# Shaping a helical minibinder against the transcriptional activator Mta

A protein surface that mixes oily side chains with charged and polar ones poses a double chemical problem. A binder must cover the nonpolar groups closely enough to exclude water, yet give each polar group it buries a partner in place of the water lost. Here that problem was posed by a sequence from Mta, a helix-turn-helix transcriptional activator from Pseudomonadota, and the binder was a three-helix protein of 68 residues. Every structure and every change in binding described here was computed, and none was measured.

Target sequence: MMAEWYVKDLSKITWVSVQTLHHYDRIDLLKPSVCLSNGYRIYSEKDLLRLQQIIALKFFGFELSQIKALLAGSAGAIEHFSVQAKLLEQKAMTRLDALKQMLRL

Starting binder: MKEIIDKIIKLIGGPIFYELFKELLKELRKASPEERKKTLKKMEELGKLQHEFYEEGPEKFLEKIAKN

Predicted starting complex, target first:
Amino acid sequence: MMAEWYVKDLSKITWVSVQTLHHYDRIDLLKPSVCLSNGYRIYSEKDLLRLQQIIALKFFGFELSQIKALLAGSAGAIEHFSVQAKLLEQKAMTRLDALKQMLRL
Amino acid sequence: MKEIIDKIIKLIGGPIFYELFKELLKELRKASPEERKKTLKKMEELGKLQHEFYEEGPEKFLEKIAKN
């Protein structure tokens, strides 16, 4: 069964403020999968994973407009970041092993 | 195109947290109602760790992980 979250629940799970999630919706960076007629927003598992992508790219110094372009599939953005992506992969594998040990995964 | 973008996001976008959330989502799908609460708590803990990673930066975070 696939999980869905209201904005408050997604905020609690991801430690991203509700204000930030509203901002991402407003600028079309992360829109909920469903917006109910009463204004409630419902986020899916795909939206959670997209949020993780946004957080990671922002952490590595990309501006929100660059993140939006990259996630939208801009060919120029993809080519521009490919070299950096290889370097980050090597670092990430070492960090992943350490995090798995800390989280007992 | 989609595959290339997904690959770049996995590499640039912090594959550590993305992959761990992805693993926890798989666990959540298979969870019984009782196990679901435990998995959601793991996701909250992962989210907290990600937030600390974002706040402290990669060098400080790596030093903290290396000590533990």
């Amino acid at each position: 069964m696939m999980a869905e979250w209201y904005v408050k629940d997604l905020s609690k799970i991801t430690w991203v403020s509700v204000q930030t999630l509203h901002h991402y919706d407003r600028i079309d960076l992360l829109k909920p999968s469903v917006c109910l007629s009463n204004g409630y927003r419902i986020y899916s598992e795909k939206d959670l994973l997209r949020l993780q992508q946004i957080i990671a790219l922002k952490f590595f110094g990309f501006e929100l407009s660059q993140i939006k372009a990259l996630l939208a599939g801009s060919a120029g953005a993809i080519e521009h970041f490919s070299v950096q992506a290889k370097l980050l992969e090597q670092k990430a594998m070492t960090r992943l092993d350490a995090l798995k040990q800390m989280l007992r995964l | 195109m989609k595959e290339i973008i997904d690959k770049i996001i996995k590499l640039i976008g912090g594959p550590i947290f993305y992959e761990l959330f992805k693993e926890l989502l798989k666990e959540l799908r298979k969870a019984s109602p009782e196990e679901r609460k435990k998995t959601l708590k793991k996701m909250e803990e992962l989210g907290k760790l990600q937030h600390e990673f974002y706040e402290e930066g990669p060098e400080k975070f790596l030093e903290k992980i290396a000590k533990n």

Each design was made from the running best and compared with it. Swaps always refer to binder residues.

## The target's C-terminal helix

The modeled complex suggested that I12→E, E27→Q, F53→H and L62→W together tightened binding relative to the start. The starting binder could not be placed on the target with confidence, so there were no earlier contacts to compare. Now E12 in binder helix 1 formed a salt bridge with target R95, while W62 in helix 3 lay against target R95 and L99. H53 in helix 2 rested on target F59, and Q27 in helix 1 only grazed target L105. An arginine offers both a charged tip and a nonpolar stem, which may explain why it suited an acid and an aromatic ring at once. No swap could be credited alone, and all four were carried forward.

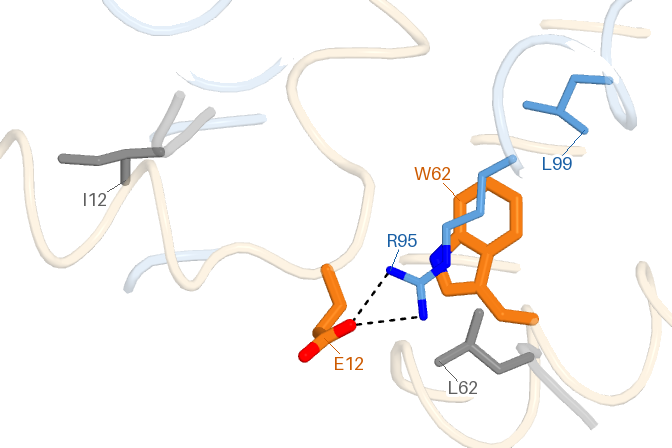
I12→E and L62→W beside target R95 and L99, with the old binder laid onto the new pose, old side chains gray, new ones orange and target residues blue. These views use one predicted model apiece and draw its polar contacts as dashes; the discussion ignores those that don't recur across predictions.

There was reason to expect that K10→F with W62→L made binding neither stronger nor weaker. Position 10 in helix 1 made no lasting contact with either side chain. Leucine at 62 no longer reached target R95 and only brushed L99, and binder I16 left target A92, R95 and L96, while binder Y54 gained a contact with target I55. The contacts did not explain why these losses cost so little. Neither swap was kept.

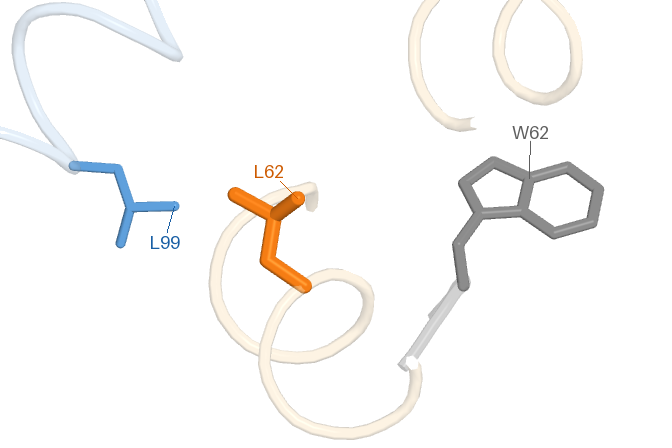
W62→L near target L99, with the old binder laid onto the new pose.

## The target's N-terminal loop and neighboring helices

The binder bearing G47→R was predicted to stick far worse than the running best. This glycine in helix 2 had lightly touched target I13, T14 and W15, and with arginine there the complex had no reliable pose. Glycine lets a helix approach its partner very closely, so there was probably no room for a long side chain. The glycine stayed.

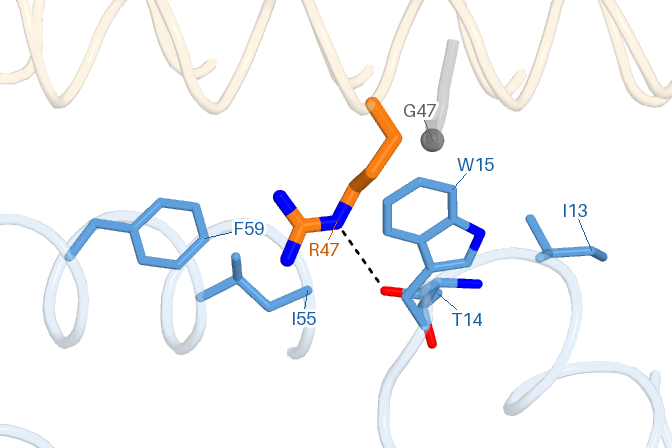
G47→R beside target I13, T14, W15, I55 and F59.

L25→S and L28→F, both in helix 1, disfavored binding in the model. Binder L25 had lain against target E45 and L49, and binder L28 against target A3, but the variant could not be placed with confidence. Serine may have removed useful nonpolar surface, or phenylalanine may have crowded the target's N-terminus. The two effects could not be separated, and both leucines were retained.

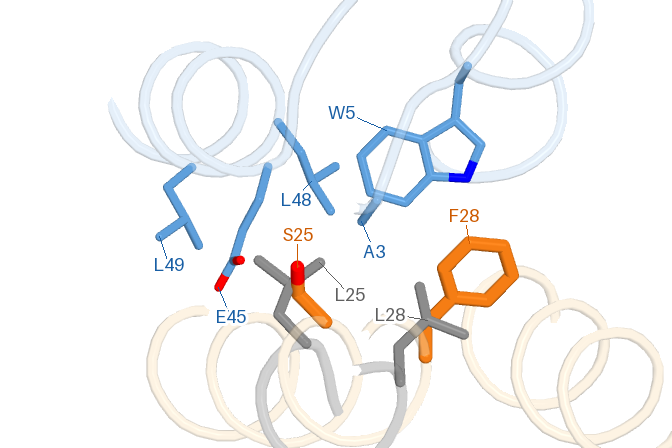
L25→S and L28→F beside target A3, W5, E45, L48 and L49.

Once Q50→R was made in helix 2, the computed interaction was strengthened. Glutamine had hydrogen-bonded to target Q52 and rested on target I55. Arginine did both and also bonded to the backbone of target T14. Loops often leave carbonyl oxygens exposed, and arginine's reach and multiple donors plausibly suited this one. Elsewhere, binder K22 gained a hydrogen bond to target S82, while binder I16 lost target A92 and R95 and binder M43 lost target I13. R50 entered the running best.

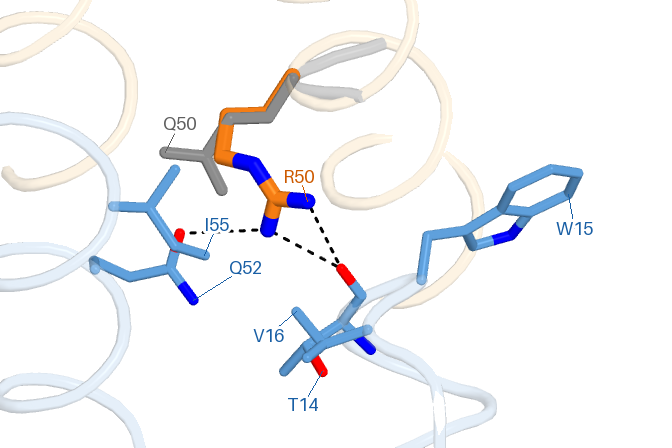
Q50→R beside target T14, W15, V16, Q52 and I55.

## Helix 1 and the central polar contact

After P15→L in helix 1, the binder showed a predicted gain in affinity. Proline had touched target A85, whereas leucine lay against target I78, F81 and S82. A larger, flexible aliphatic side chain probably covered this largely nonpolar patch better, and removing proline may also have relaxed the backbone. Binder L11, E12 and Y18 gained contacts with target F81, A92 and Q52, respectively, although binder I8, K22 and L49 lost theirs with target F60, S82 and M102. The leucine was carried forward.

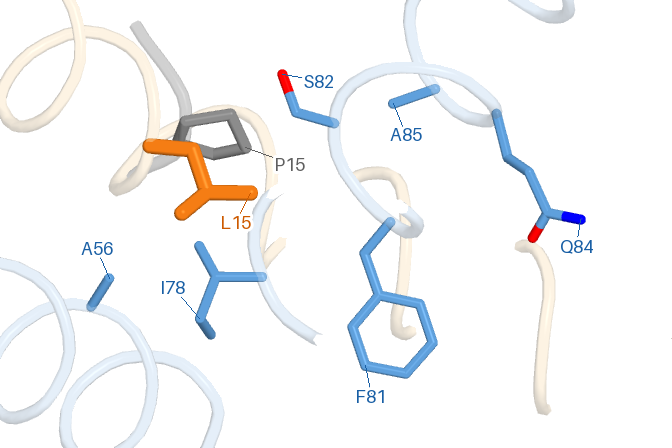
P15→L beside target A56, I78, F81, S82, Q84 and A85.

The modeled complex suggested that the reverse swap R50→Q loosened binding. In the running best, arginine now bonded to the backbone of target T14 and W15. Glutamine bonded to target Q52 instead and kept the contact with I55. With the two directions of the swap in agreement, reaching the loop backbone seemed the likely advantage, and arginine remained.

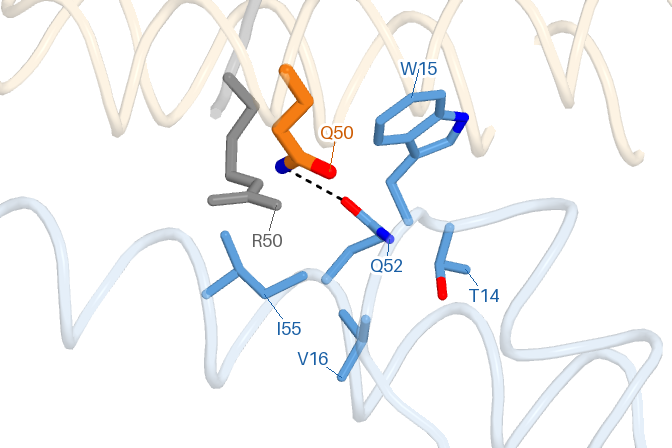
R50→Q beside target T14, W15, V16, Q52 and I55.

There was reason to expect that I9→L with L20→Y, both in helix 1, made binding weaker. Position 9 had no persistent contact before or after. Binder L20 had nestled against target L96, L99 and K100, but tyrosine lay farther along the target chain, on L103 and L105. Binder K7, L24 and R29 also lost target F60, L105 and M2, respectively. The ring may have fitted the leucine's site poorly, although it was never tested alone. The pair was discarded.

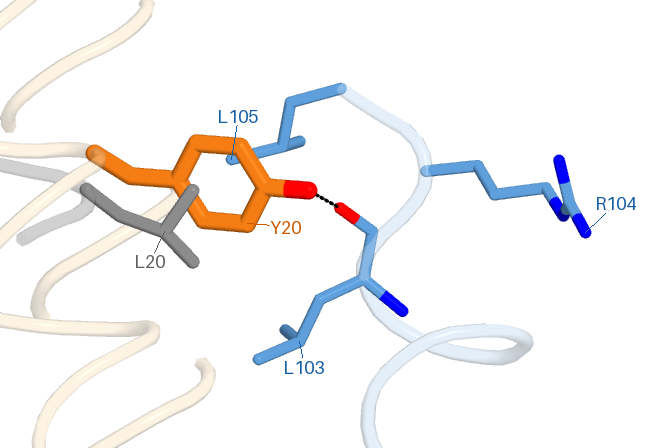
L20→Y near target L103, R104 and L105, with the old binder laid onto the new pose.

The binder bearing L25→F was predicted to stick far worse than the running best. Leucine had fitted against target E45 and L49, and phenylalanine left no dependable pose. Both are hydrophobic, so size or shape was the likelier difficulty. Taken with the earlier serine design, this suggested a site suited to a medium aliphatic side chain, and L25 stayed.

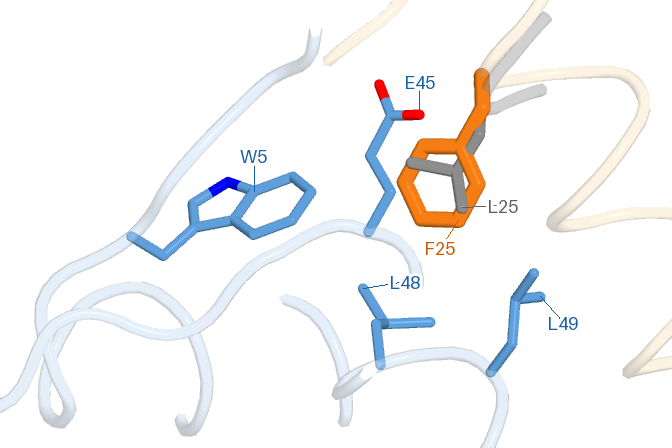
L25→F beside target W5, E45, L48 and L49.

L11→K, Y18→F and R29→T in helix 1, with E44→R in helix 2, strongly disfavored binding in the model. Binder L11 had covered target F60 and F81, and binder Y18 had lain on target L49, Q52 and Q53. Binder R29 had touched target M2 and formed a salt bridge with target E45, while binder E44 had rested on target K12 and I13. The variant had no convincing pose. A charge among aromatic rings, a missing hydroxyl, a broken salt bridge or an arginine beside a lysine could each have contributed. None of the swaps was kept.

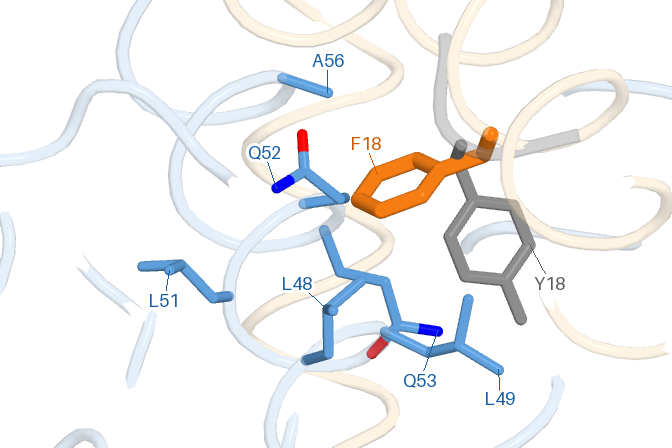
Y18→F near target L48, L49, L51, Q52, Q53 and A56, with the variant laid onto the earlier design's pose.

## The outer positions and helix 3

Once I5→Q in helix 1 and K64→R in helix 3 were made, the computed interaction was strengthened. Neither position touched the target consistently before or after, so the contacts offered no explanation. An effect on the binder's own helices was possible but unproven. Both swaps were carried forward.

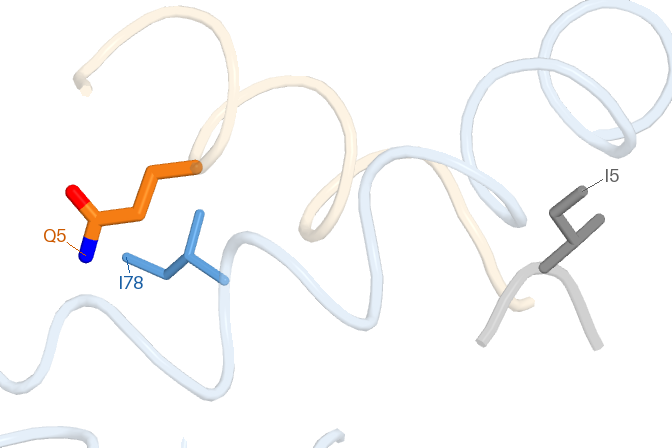
I5→Q near target I78, with the old binder laid onto the new pose.

After K42→D in helix 2 and W62→R in helix 3, the binder showed a large predicted loss in affinity. Binder K42 had hydrogen-bonded to the backbone of target R104, and W62 had covered target R95 and L99. Neither replacement held a contact, and the pose shifted. Binder H53 left target F59, while binder L15 and Y54 picked up target F81 and I55. Aspartate cannot donate a hydrogen bond as lysine does, and arginine may have been repelled by target R95, so either swap could have been responsible. Both were dropped.

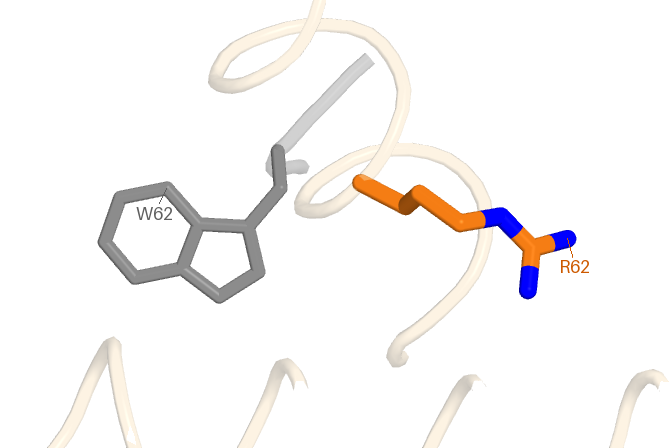
W62→R with the old binder laid onto the new pose and no target residue close enough to be drawn.

The modeled complex suggested that R50→Q with W62→F loosened binding. Glutamine again traded the backbone of target T14 and W15 for Q52, while staying on I55. Phenylalanine preserved the contacts with target R95 and L99, and binder L15 and F61 gained target F81 and L99, respectively. Because R50→Q had already been unfavorable alone, the smaller ring was not necessarily at fault. The running best was unchanged.

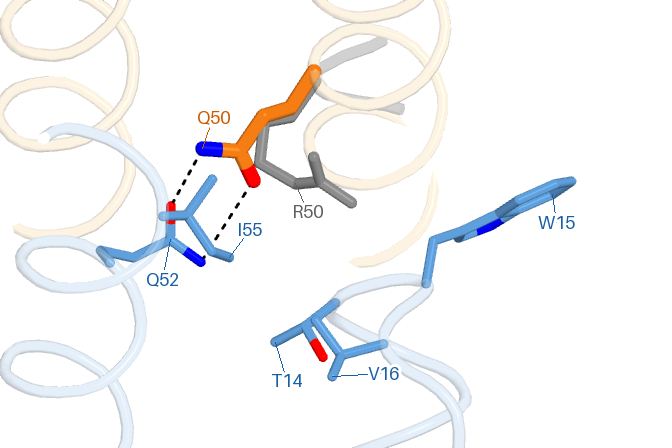
R50→Q, from the design also carrying W62→F, beside target T14, W15, V16, Q52 and I55.

## The contacts around target Q52, F81 and R95

There was reason to expect that F21→S in helix 1 made binding much weaker. Phenylalanine had lain across target L48 and Q52. Serine still touched Q52 and even hydrogen-bonded to it, but left L48. Binder E12 regained its salt bridge with target R95, and binder R50 lost its bond to the backbone of target W15. The new polar contacts apparently could not repay the loss of a broad nonpolar face, and F21 was retained.

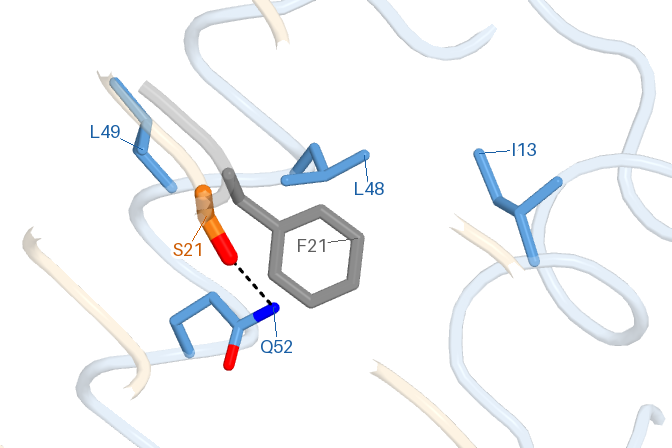
F21→S beside target I13, L48, L49 and Q52.

The binder bearing I9→E and K10→N in helix 1 was predicted to stick better than the running best. Neither original residue had held a contact. E9 now formed salt bridges with target K91 and R95, and N10 rested on target F59 and hydrogen-bonded to its backbone. Binder L15 and Y54 gained target F81 and I55, binder H53 and P58 left target F59, and binder R50 exchanged the backbone of target W15 for Q52. An acid facing basic residues and an amide meeting the backbone were both plausible sources of the gain. The two were carried forward together.

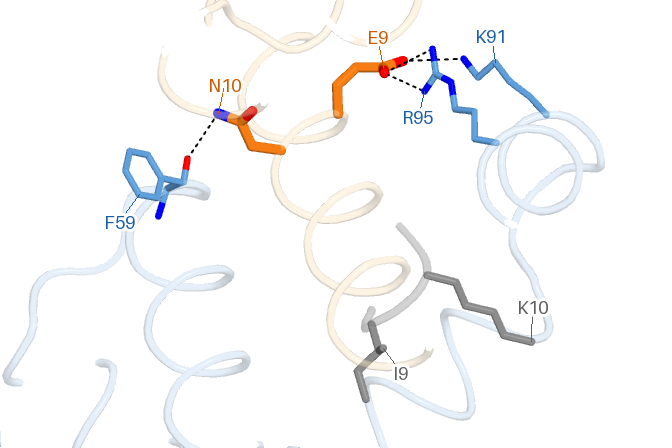
K10→N and I9→E near target F59, K91 and R95, with the old binder laid onto the new pose.

F21→L with R50→K strongly disfavored binding in the model. Binder F21 had covered target L48 and Q52, while R50 had bonded to target Q52 and the T14 backbone and rested on I55. Neither replacement kept a stable contact. Binder E23 also lost its salt bridge with target K100, and binder L25 left target W5. Preserving hydrophobicity and charge was apparently insufficient without the flat ring and the branched guanidinium group, though their separate shares were unknown. Neither swap was adopted.

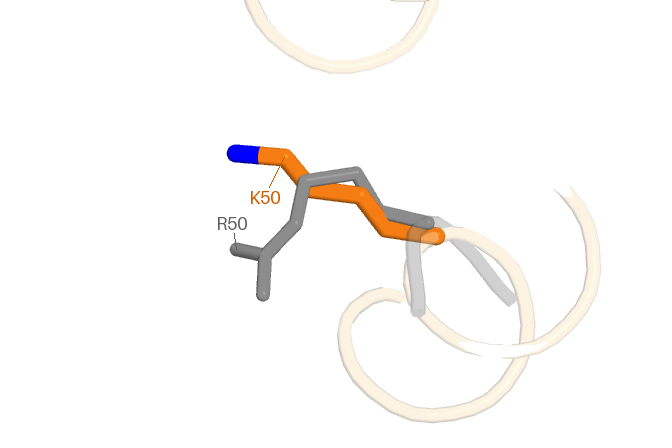
R50→K with the old binder laid onto the new pose and no target residue close enough to be drawn.

Once L15→W was made, the computed interaction was undermined. Leucine had sat against target F81 and L88, but tryptophan lay on target M93 and L96 instead. Since leucine had also outperformed proline, the patch around F81 seemed to prefer a flexible side chain of moderate size. The leucine stayed.

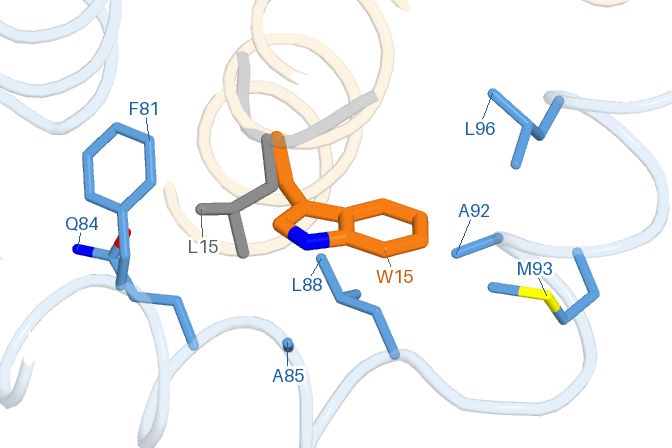
L15→W beside target F81, Q84, A85, L88, A92, M93 and L96.

After W62→L alone, the binder showed a large predicted loss in affinity. Tryptophan had spanned target R95 and L99, whereas leucine touched only R95. The salt bridges from binder E9 to target R95 and from binder E23 to target K100 disappeared, and binder R50 moved from target Q52 to the W15 backbone. The ring may have steadied this whole side of the interface. Yet the same swap had been neutral alongside K10→F in an earlier binder, so its cost apparently depended on the surrounding sequence. W62 was retained.

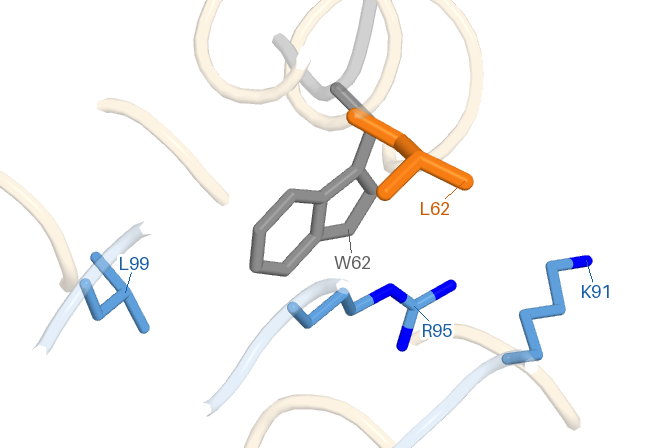
W62→L beside target K91, R95 and L99.

The modeled complex suggested that F21→Y with I65→L left binding essentially unchanged. Tyrosine kept the ring's contacts with target L48 and Q52 and added a hydrogen bond to the backbone of target I13. Leucine at 65 in helix 3 lay on target L99 and M102, as isoleucine had. The new bond may only have repaid the cost of removing water from the hydroxyl. Neither swap was carried forward.

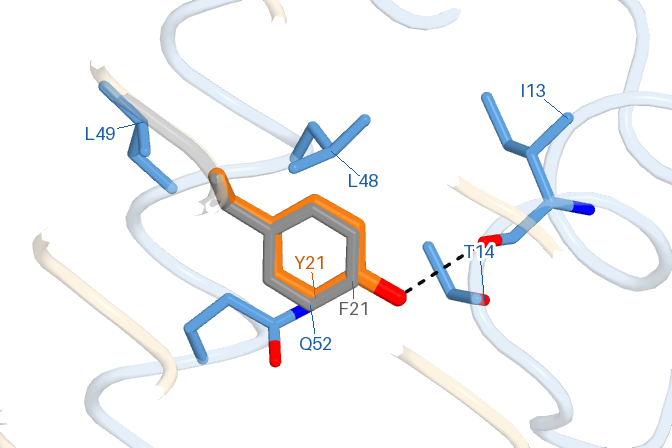
F21→Y beside target I13, T14, L48, L49 and Q52.

## The interface as a whole

The best design overall was the one that introduced E9 and N10. It carried I5→Q, I9→E, K10→N, I12→E, P15→L, E27→Q, Q50→R, F53→H, L62→W and K64→R. Its interface was modeled with confidence, and it was predicted to bind far better than the start.

Final binder: MKEIQDKIENLEGGLIFYELFKELLKQLRKASPEERKKTLKKMEELGKLRHEHYEEGPEKFWERIAKN

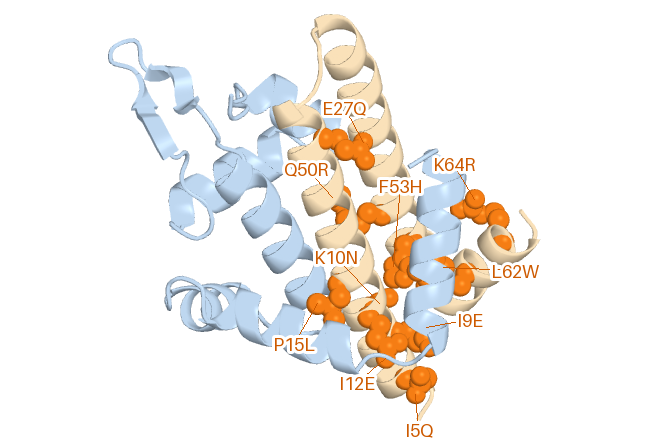
The whole final complex, with the target pale blue, the binder pale orange and the side chains that differ from the start shown as orange spheres.

The predictions favored a closely fitted nonpolar face on binder helix 1. This meant leucine at 15 against target F81 and L88, an aromatic ring at 21 over target L48 and Q52, and leucine at 25 against target W5, E45 and L49. Leucine at 20, on target L96, L99 and K100, was supported less directly. On helix 2 they favored glycine at 47 and arginine at 50, reaching the target's loop backbone at T14. On helix 3 they favored tryptophan at 62 across target R95 and L99, with phenylalanine an unresolved alternative.

Around this core, the favored design paired binder E9 with target K91 and R95, and binder N10 with the backbone of target F59. Binder L11, Y18, R29, K42 and E44 also made contacts, but were changed only in groups, so their individual worth remained uncertain. The predictions argued against tryptophan at 15, phenylalanine at 25, arginine at 47 and glutamine at 50, and against giving up the ring at 21 or, in the final setting, at 62. Added bulk or an extra hydrogen bond was no guarantee of a predicted gain when the side chain already in place fitted the target.